User: The target is a DUF2442 domain-containing protein from Runella, possibly just one domain of it: MTQLQGYIGIQPTIKKIGFTSGGKMSVEFLDGRKIVTPLNRFPSIEKLSAQQRKAWQIIDGIMFSFVDCDEVYHISQLLGKDEFEK

The starting binder is a nanobody: QVQLVESGGGLVQAGGSLRLSCAASGFTISGSVSHWYRQAPGKEREWVAAIGSDGSNTHYADSVKGRFTISRDNAKNTVYLQMNSLKPEDTAVYYCNVRKYQYRGRATYYWGQGTQVTVSS

A model of the two together, with the target as the first chain:
Amino acid sequence: MTQLQGYIGIQPTIKKIGFTSGGKMSVEFLDGRKIVTPLNRFPSIEKLSAQQRKAWQIIDGIMFSFVDCDEVYHISQLLGKDEFEK
Amino acid sequence: QVQLVESGGGLVQAGGSLRLSCAASGFTISGSVSHWYRQAPGKEREWVAAIGSDGSNTHYADSVKGRFTISRDNAKNTVYLQMNSLKPEDTAVYYCNVRKYQYRGRATYYWGQGTQVTVSS
Repeated sequence: MTQLQGYIGIQPTIKKIGFTSGGKMSVEFLDGRKIVTPLNRFPSIEKLSAQQRKAWQIIDGIMFSFVDCDEVYHISQLLGKDEFEK
Repeated sequence: QVQLVESGGGLVQAGGSLRLSCAASGFTISGSVSHWYRQAPGKEREWVAAIGSDGSNTHYADSVKGRFTISRDNAKNTVYLQMNSLKPEDTAVYYCNVRKYQYRGRATYYWGQGTQVTVSS
């Protein structure tokens, strides 16, 4: 039996939030995975200034927001799933 | 009853230090993001500092960077603001804010009553 490949059953934990040239958001995880996404589906993040975007906040390793943002986002939203119910 | 109570304010000479505390009762601060805000007379409330749920991931307003340090002690249910090298411009009422996140991503905001900090020249 071969060893299980990939991250099956491993919850990613957020390390940091960044913003790329071209206006995309990057979410980096402790295990080295990184998700880069356009912001057009995240209007409350898209409207933040560059200074406001520096004040990112991580909640319980799996959610994030910003000081000047009233929305909170779960990492599953980056992959098109609603994982709050799991 | 749910409550945040700030303490540690007072009158201090410029260049001095104060340590503010924000003690929560009726809820736990673990799993929350904590902030300090301040409001000087005749001015809008301004954000000062933030700290993530595990005590890491700190952020500061440019006006206080290098002088103020936010910290938390989840076992004591308390958030702190260490204020060093105080300036008269730091004179304000300082408010503690805790953001507790709920199912489906909505946050509940808890606010303290504030503690006065006055820095004399």

Where do they meet?

Model: Mainly along the target's strand from Trp56 to Ile59 and its loop from Val67 to Val72. The binder's CDR2 loop hydrogen bonds to the strand's backbone, CDR1 lies against target Gln57, Ile59 and Val67, and CDR3 covers target Val72 and reaches the acidic Asp70 and Glu85. Numbering is sequential along each chain and follows no antibody scheme. Every structure and outcome here is computed rather than measured, with each effect judged by scoring a predicted interface.

User: Call the best design so far the parent. What do Arg99Ile and Tyr103Trp in CDR3 do?

Model: The modelled interface improves greatly, and this design becomes the parent. Arg99 gives up a hydrogen bond to the backbone of target Val67, and isoleucine finds no lasting partner. Where Tyr103 bonds to target Glu85, tryptophan rests on target Val72, His74 and Gln77, a patch that plausibly suits a broad ring. The binder also shifts, bringing its framework residues Tyr37 and Trp47 against target Asp68 and Gln51, respectively. Neither swap can be credited alone.

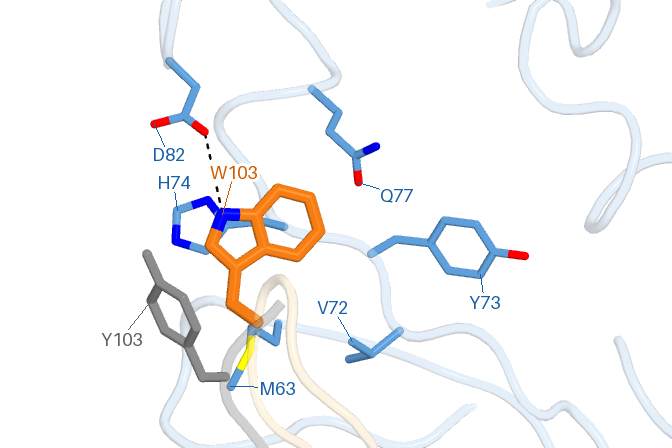
Tyr103Trp near target Val72, His74 and Gln77, with the old binder laid onto the new pose, the old side chain gray, the new one orange and target residues blue. Each close-up shows one of several predicted models, with close polar atoms joined by dashes; a bond that most other predictions lack is treated as absent in the text.

User: How about Gln102Arg with Trp103Phe in the same loop?

Model: That design is far inferior by the score. In the parent, Gln102 only grazes target Val72, while Trp103 spans target Val72, His74 and Gln77. A smaller ring with no polar group may serve that patch poorly, but the variant cannot be placed reliably, so its contacts are unknown.

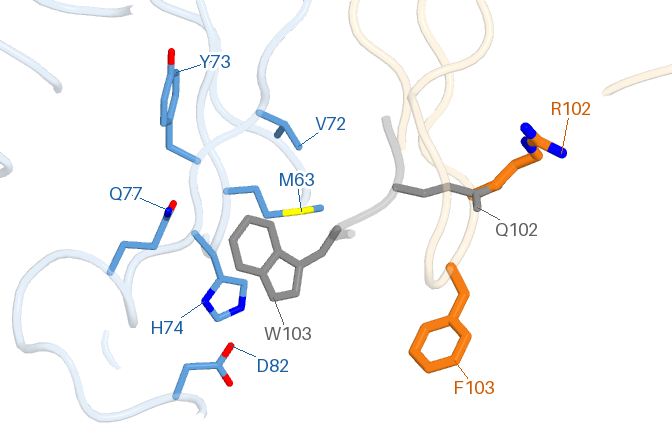
Trp103Phe and Gln102Arg near target Val72, His74 and Gln77, with the variant laid onto the parent's pose.

User: And Val33Leu in CDR1 with Tyr101Asn in CDR3?

Model: The pair is predicted to be very damaging. Val33 sits against target Gln57 and Ile59. Tyr101 lies across target Ile59, Ser65 and Val72, hydrogen bonding to Ser65 and the Cys69 backbone. No dependable pose emerges, though asparagine probably covers less of that largely nonpolar surface, and leucine may crowd the strand.

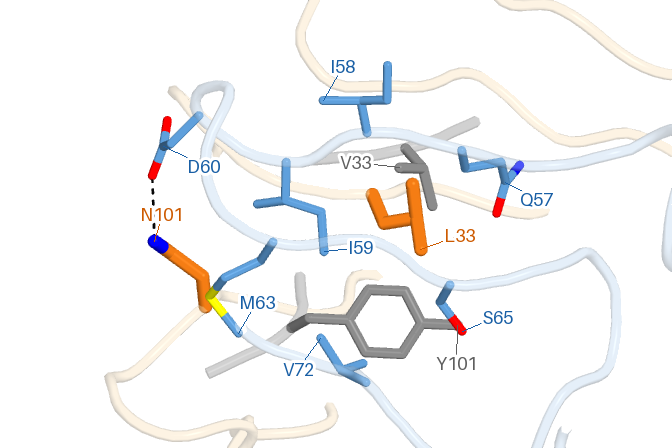
Tyr101Asn and Val33Leu beside target Gln57, Ile59, Ser65 and Val72.

User: What happens with Val33Thr plus Tyr109Lys in CDR3?

Model: The modelled interface deteriorates, and the binder sits differently. Thr33 trades valine's packing on target Gln57 and Ile59 for a hydrogen bond to Asp60. Tyr109's bond to target Asp70 gives way to lysine bonds with target Gln57, Ser65 and the backbone of Phe66 and Cys69. New hydrogen bonds need not help, perhaps because polar groups must shed water to form them.

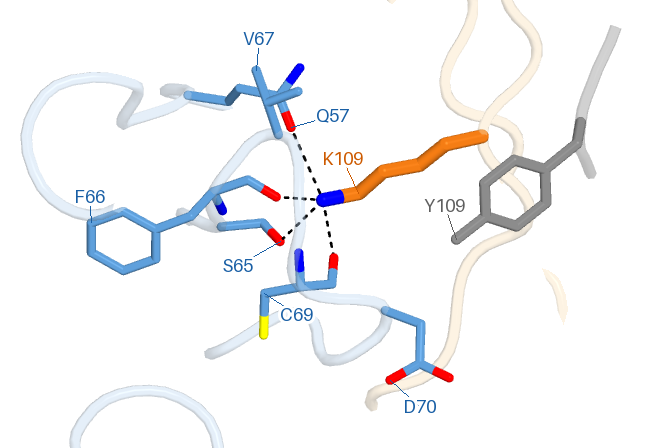
Tyr109Lys among target Gln57, Ser65, Phe66, Cys69 and Asp70.

User: What about Gly52Ala in CDR2 together with Tyr101Val?

Model: By the score this falls far below the parent, and its placement is uncertain. Gly52 just brushes target Ile58, so there may be little room for a methyl group. Valine is nonpolar but lacks the reach and hydroxyl that Tyr101 uses at target Ser65 and Cys69.

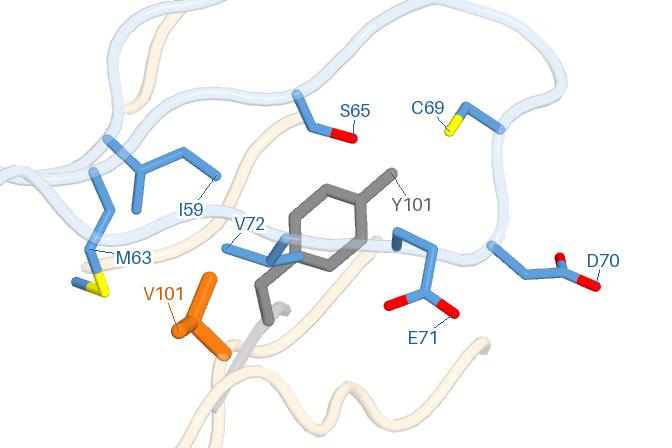
Tyr101Val with target Ile59, Ser65, Cys69 and Val72.

User: How does His59Leu in CDR2 fare with Trp103His?

Model: Heavy damage is predicted. The parent's His59 hydrogen bonds to the backbone of target Lys54 and Trp56 and rests on Ala55, and a leucine side chain cannot make such bonds. Histidine at 103 offers target Val72, His74 and Gln77 less surface than tryptophan. Either loss could matter, but there is no trustworthy pose to check.

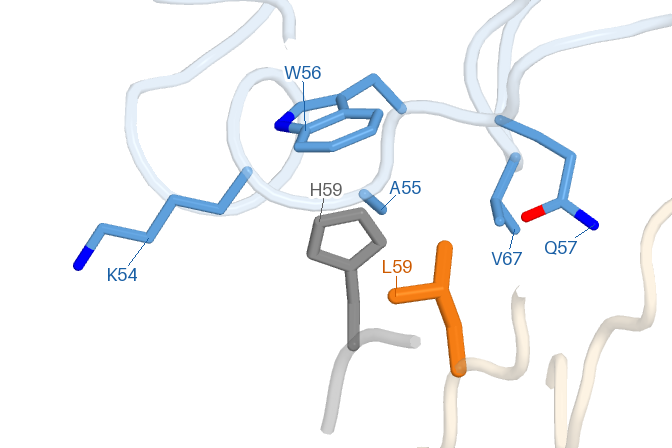
His59Leu next to target Lys54, Ala55 and Trp56.

User: Suppose the swaps are Ser53Leu in CDR2 and Tyr101Leu.

Model: The modelled interface deteriorates sharply, leaving no settled arrangement. Ser53 pairs backbone to backbone with target Ile58 and also bonds to the Asp60 backbone, a close approach that leucine might obstruct. Leu101 would offer target Ile59, Ser65 and Val72 neither a flat ring nor a hydroxyl.

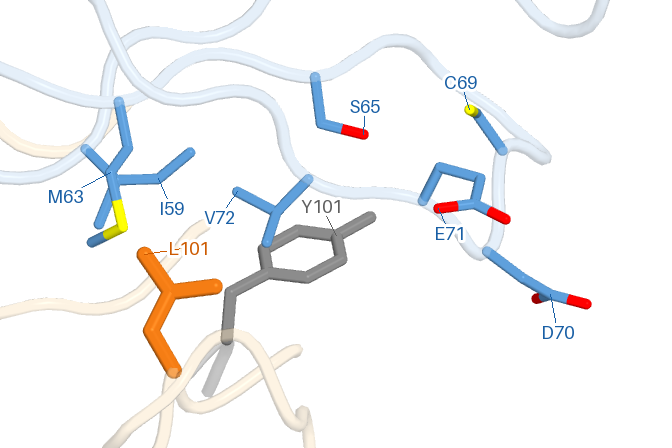
Tyr101Leu near target Ile59, Ser65 and Val72, with the variant laid onto the parent's pose.

User: What comes of Tyr101Arg and Arg104Gly, both in CDR3?

Model: This design is much inferior by the score. It removes Arg104's salt bridges to target Asp82 and Glu83 and puts a charge where Tyr101 meets the target's nonpolar Ile59 and Val72. Both are plausible costs, although the new contacts cannot be read with confidence.

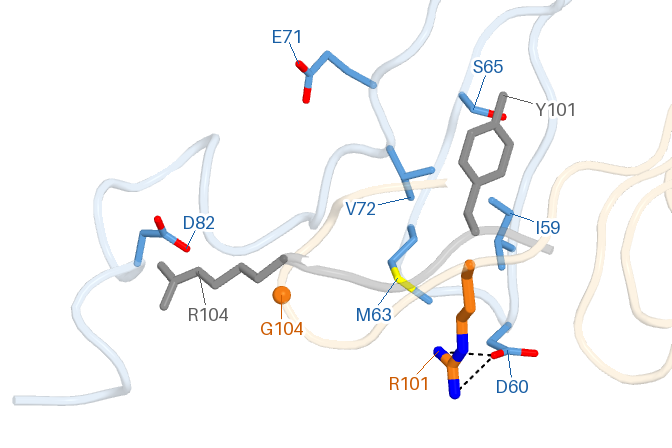
Tyr101Arg and Arg104Gly with target Ile59, Val72 and Asp82.

User: And Ser32Met with His35Trp, both in CDR1?

Model: These are predicted to be advantageous, and both pass into the new parent. Position 32 has no stable contact before or after. His35 hydrogen bonds to target Gln57 and touches Val67, whereas tryptophan lies against Gln57, Phe66 and Val67, perhaps filling that space better. Binder Gly52 and Asn57 gain backbone hydrogen bonds to target Gln57, and Trp103 reaches target Met63, while Val33 leaves target Ile59. The contacts point toward Trp35, but its effect is not isolated.

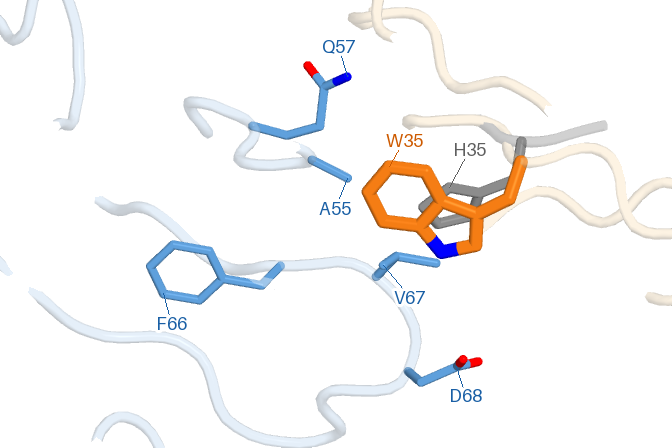
His35Trp amid target Gln57, Phe66 and Val67.

User: What do Asn57Tyr in CDR2 and Tyr109Trp do to that parent?

Model: They are predicted to be severely damaging. Binder Asn57 rests on target Trp56 and makes a backbone bond to Gln57, while Tyr109 bonds to target Asp70. Both replacements are bulkier and may not fit, but the pose is too uncertain to say.

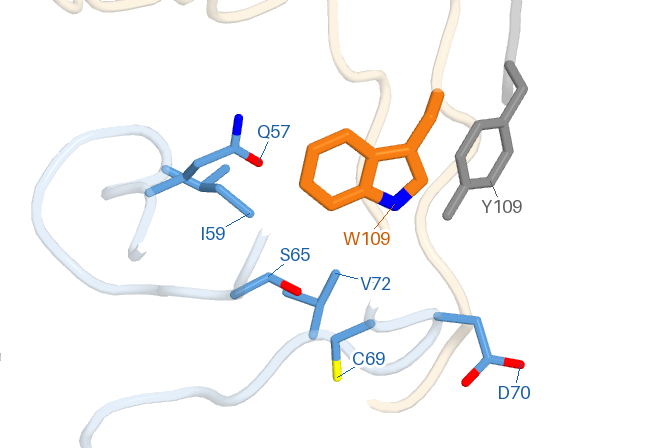
Tyr109Trp near target Cys69, Asp70 and Val72.

User: How about Trp103Tyr with Arg104Lys?

Model: The pair is predicted to be tolerated, scoring about level with the parent, which stays. Tyrosine keeps target His74 and Gln77, loses Met63 and Val72, and gains packing and a hydrogen bond with Glu85. Lysine moves the salt bridge from target Asp82 to Glu85, and binder Tyr101 picks up target Asp70. The gains may offset the lost packing.

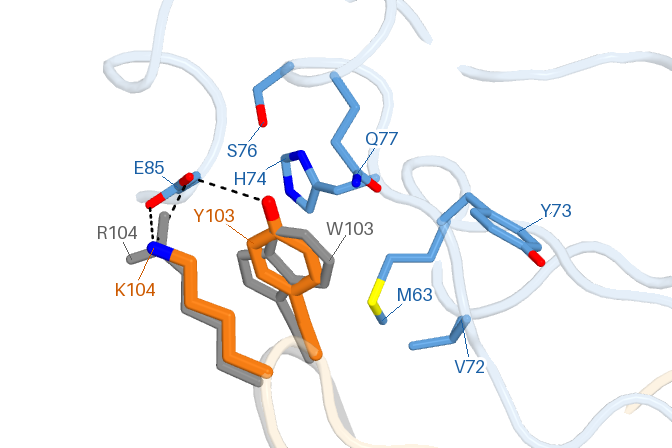
Trp103Tyr and Arg104Lys with target Met63, His74, Gln77 and Glu85.

User: What about Val33Arg, plus Ile51Ser in CDR2?

Model: The score puts this design far behind, with no convincing placement. Val33 lies against target Gln57, which Ile51 only skims. Arginine may be too long for that spot, and serine may weaken the nanobody's own packing beneath CDR2.

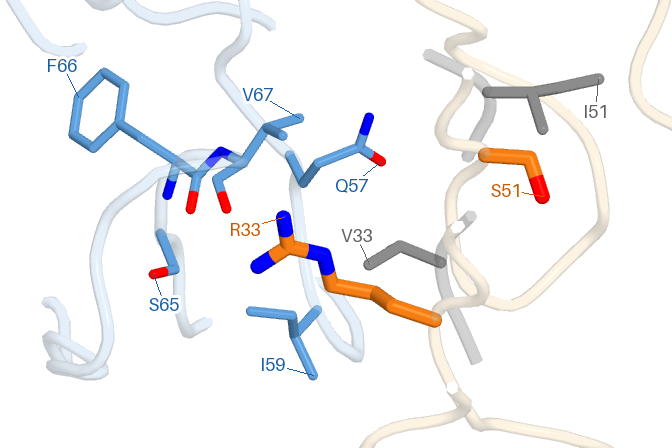
Val33Arg and Ile51Ser beside target Gln57 and Ile59.

User: And Ile51Tyr combined with Tyr109Met?

Model: The modelled interface deteriorates greatly, and the pose is unresolved. Methionine lacks a hydroxyl to replace Tyr109's bond to target Asp70. Ile51 hardly meets target Gln57, so any cost of tyrosine there may arise within the binder.

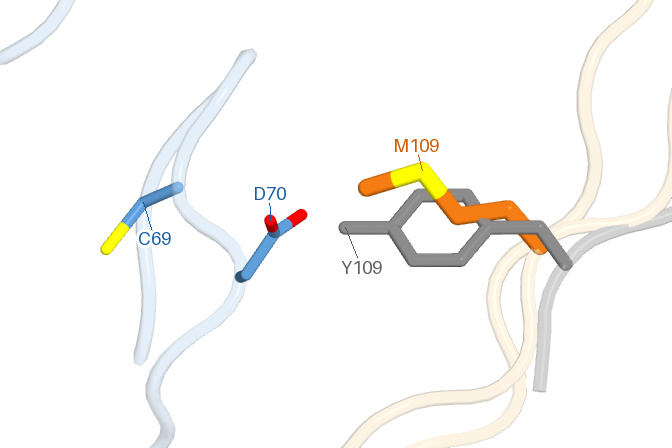
Tyr109Met near target Cys69 and Asp70, with the variant laid onto the parent's pose.

User: What is predicted for His59Val with Tyr101Trp?

Model: This one is far inferior by the score. Val59 retains only target Ala55, losing histidine's bonds to the Lys54 and Trp56 backbone. Trp101 still covers target Ile59, Ser65 and Val72 and adds Gln57 and Phe64, but drops tyrosine's bonds to Ser65 and Cys69. Binder Trp103 also leaves target Met63, and Tyr109 leaves target Asp70. The wider ring apparently cannot make up for these combined losses.

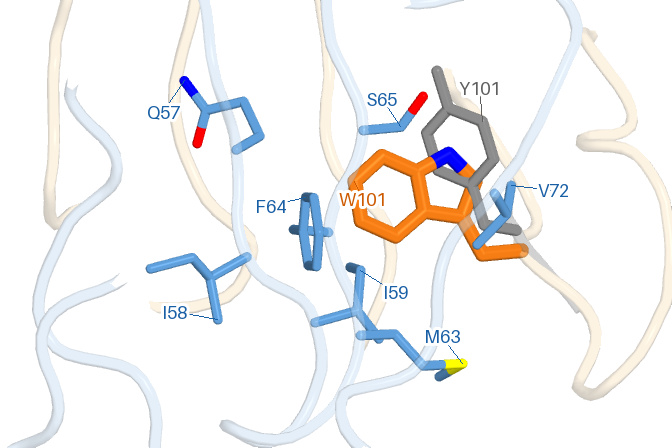
Tyr101Trp among target Gln57, Ile59, Phe64, Ser65 and Val72.

User: How do Ile51Leu and Arg104Gly fare?

Model: Together they are predicted to be highly damaging. Leu51, like isoleucine, scarcely reaches target Gln57, while Gly104 forfeits the salt bridge to target Asp82. Binder Val33 regains target Ile59 and Ser53 regains bonds to target Ile58 and Asp60, but Asn57 loses its backbone bond to target Gln57 and Trp103 loses target Met63. Lost charge and a floppier CDR3 could explain the result, though Leu51 may contribute.

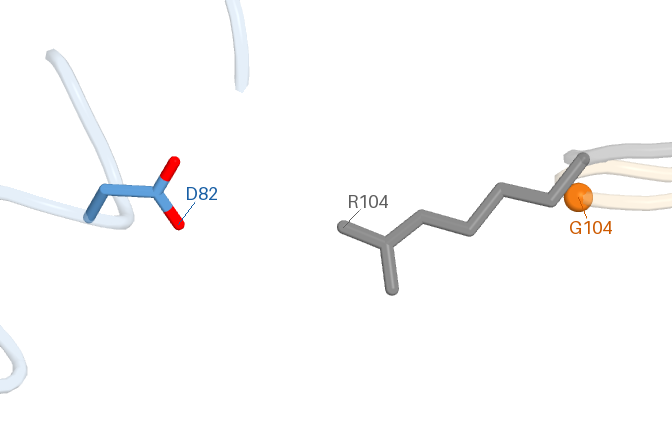
Arg104Gly and target Asp82.

User: What about Trp35Leu with Asn57Thr?

Model: The modelled interface deteriorates steeply, with no reliable pose. Leucine probably cannot span target Gln57, Phe66 and Val67 as Trp35 does. Threonine branches close to the backbone and might disturb the fit that binder Asn57 has with target Trp56 and Gln57.

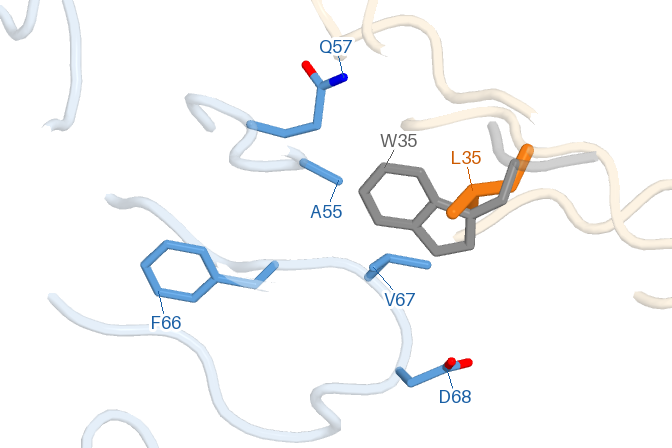
Trp35Leu near target Gln57, Phe66 and Val67, with the variant laid onto the parent's pose.

User: And Gln102Arg with Ala107Ser in CDR3?

Model: This design is superior by the score and becomes the parent. Position 102 grazes target Val72 before and after, and position 107 moves its faint contact from target Asp70 to Val72. Tyr101 loses its hydrogen bonds to target Ser65 and Cys69, as does Tyr109 its bond to target Asp70, so the contacts do not explain the gain. Arg102's presence here suggests that Phe103 is the likelier liability in their earlier pairing, although the parents differ.

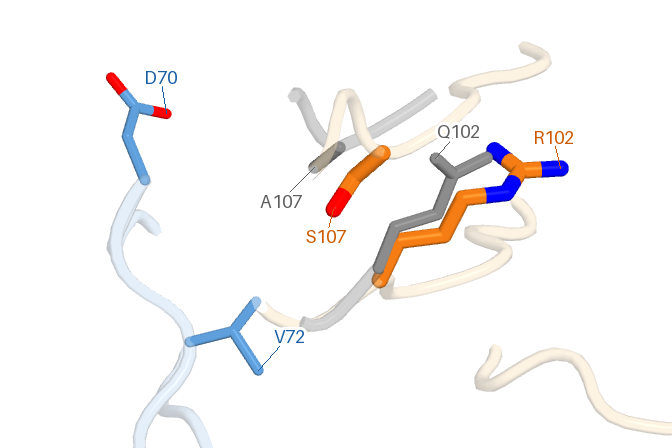
Gln102Arg and Ala107Ser beside target Asp70 and Val72.

User: Which design is best overall?

Model: The one carrying Ser32Met, His35Trp, Arg99Ile, Gln102Arg, Tyr103Trp and Ala107Ser. It is far superior to the start by the score and its interface is confidently predicted, though whether it really binds is unknown.

Its sequence is: QVQLVESGGGLVQAGGSLRLSCAASGFTISGMVSWWYRQAPGKEREWVAAIGSDGSNTHYADSVKGRFTISRDNAKNTVYLQMNSLKPEDTAVYYCNVIKYRWRGRSTYYWGQGTQVTVSS

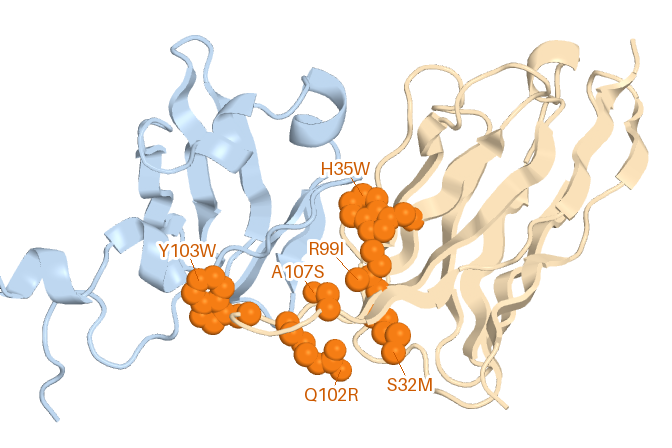
The whole final complex, with the target pale blue, the binder pale orange and side chains that differ from the start as orange spheres.

User: So what does this target want from a binder?

Model: The predictions favor aromatic side chains on its partly nonpolar patches: Trp35 on target Ala55, Gln57, Phe66 and Val67, Tyr101 on target Ile59, Ser65 and Val72, and Trp103 on target Met63, Val72, His74 and Gln77. Tyrosine at 103 is tolerated alongside Lys104. Every design replacing Tyr101 fares far worse, yet the best lacks its hydrogen bonds, so the ring's fit may be what counts.

Along the target's Lys54 to Gln57 stretch, they favor keeping the binder's Gly52, Asn57 and His59 for hydrogen bonds involving backbone, with a small nonpolar Val33 alongside. The framework takes part too: Trp47 rests on target Gln51, Ala55 and Val67, while Tyr37 hydrogen bonds and Arg45 forms a salt bridge to target Asp68.

They disfavor designs with leucine at binder position 35, aliphatic residues at 59, phenylalanine or histidine at 103, glycine at 104, or replacements for Ile51 or Tyr109, although positions 51, 104 and 109 are not among the final contacts. Because all swaps come in pairs, each single-position preference remains an inference.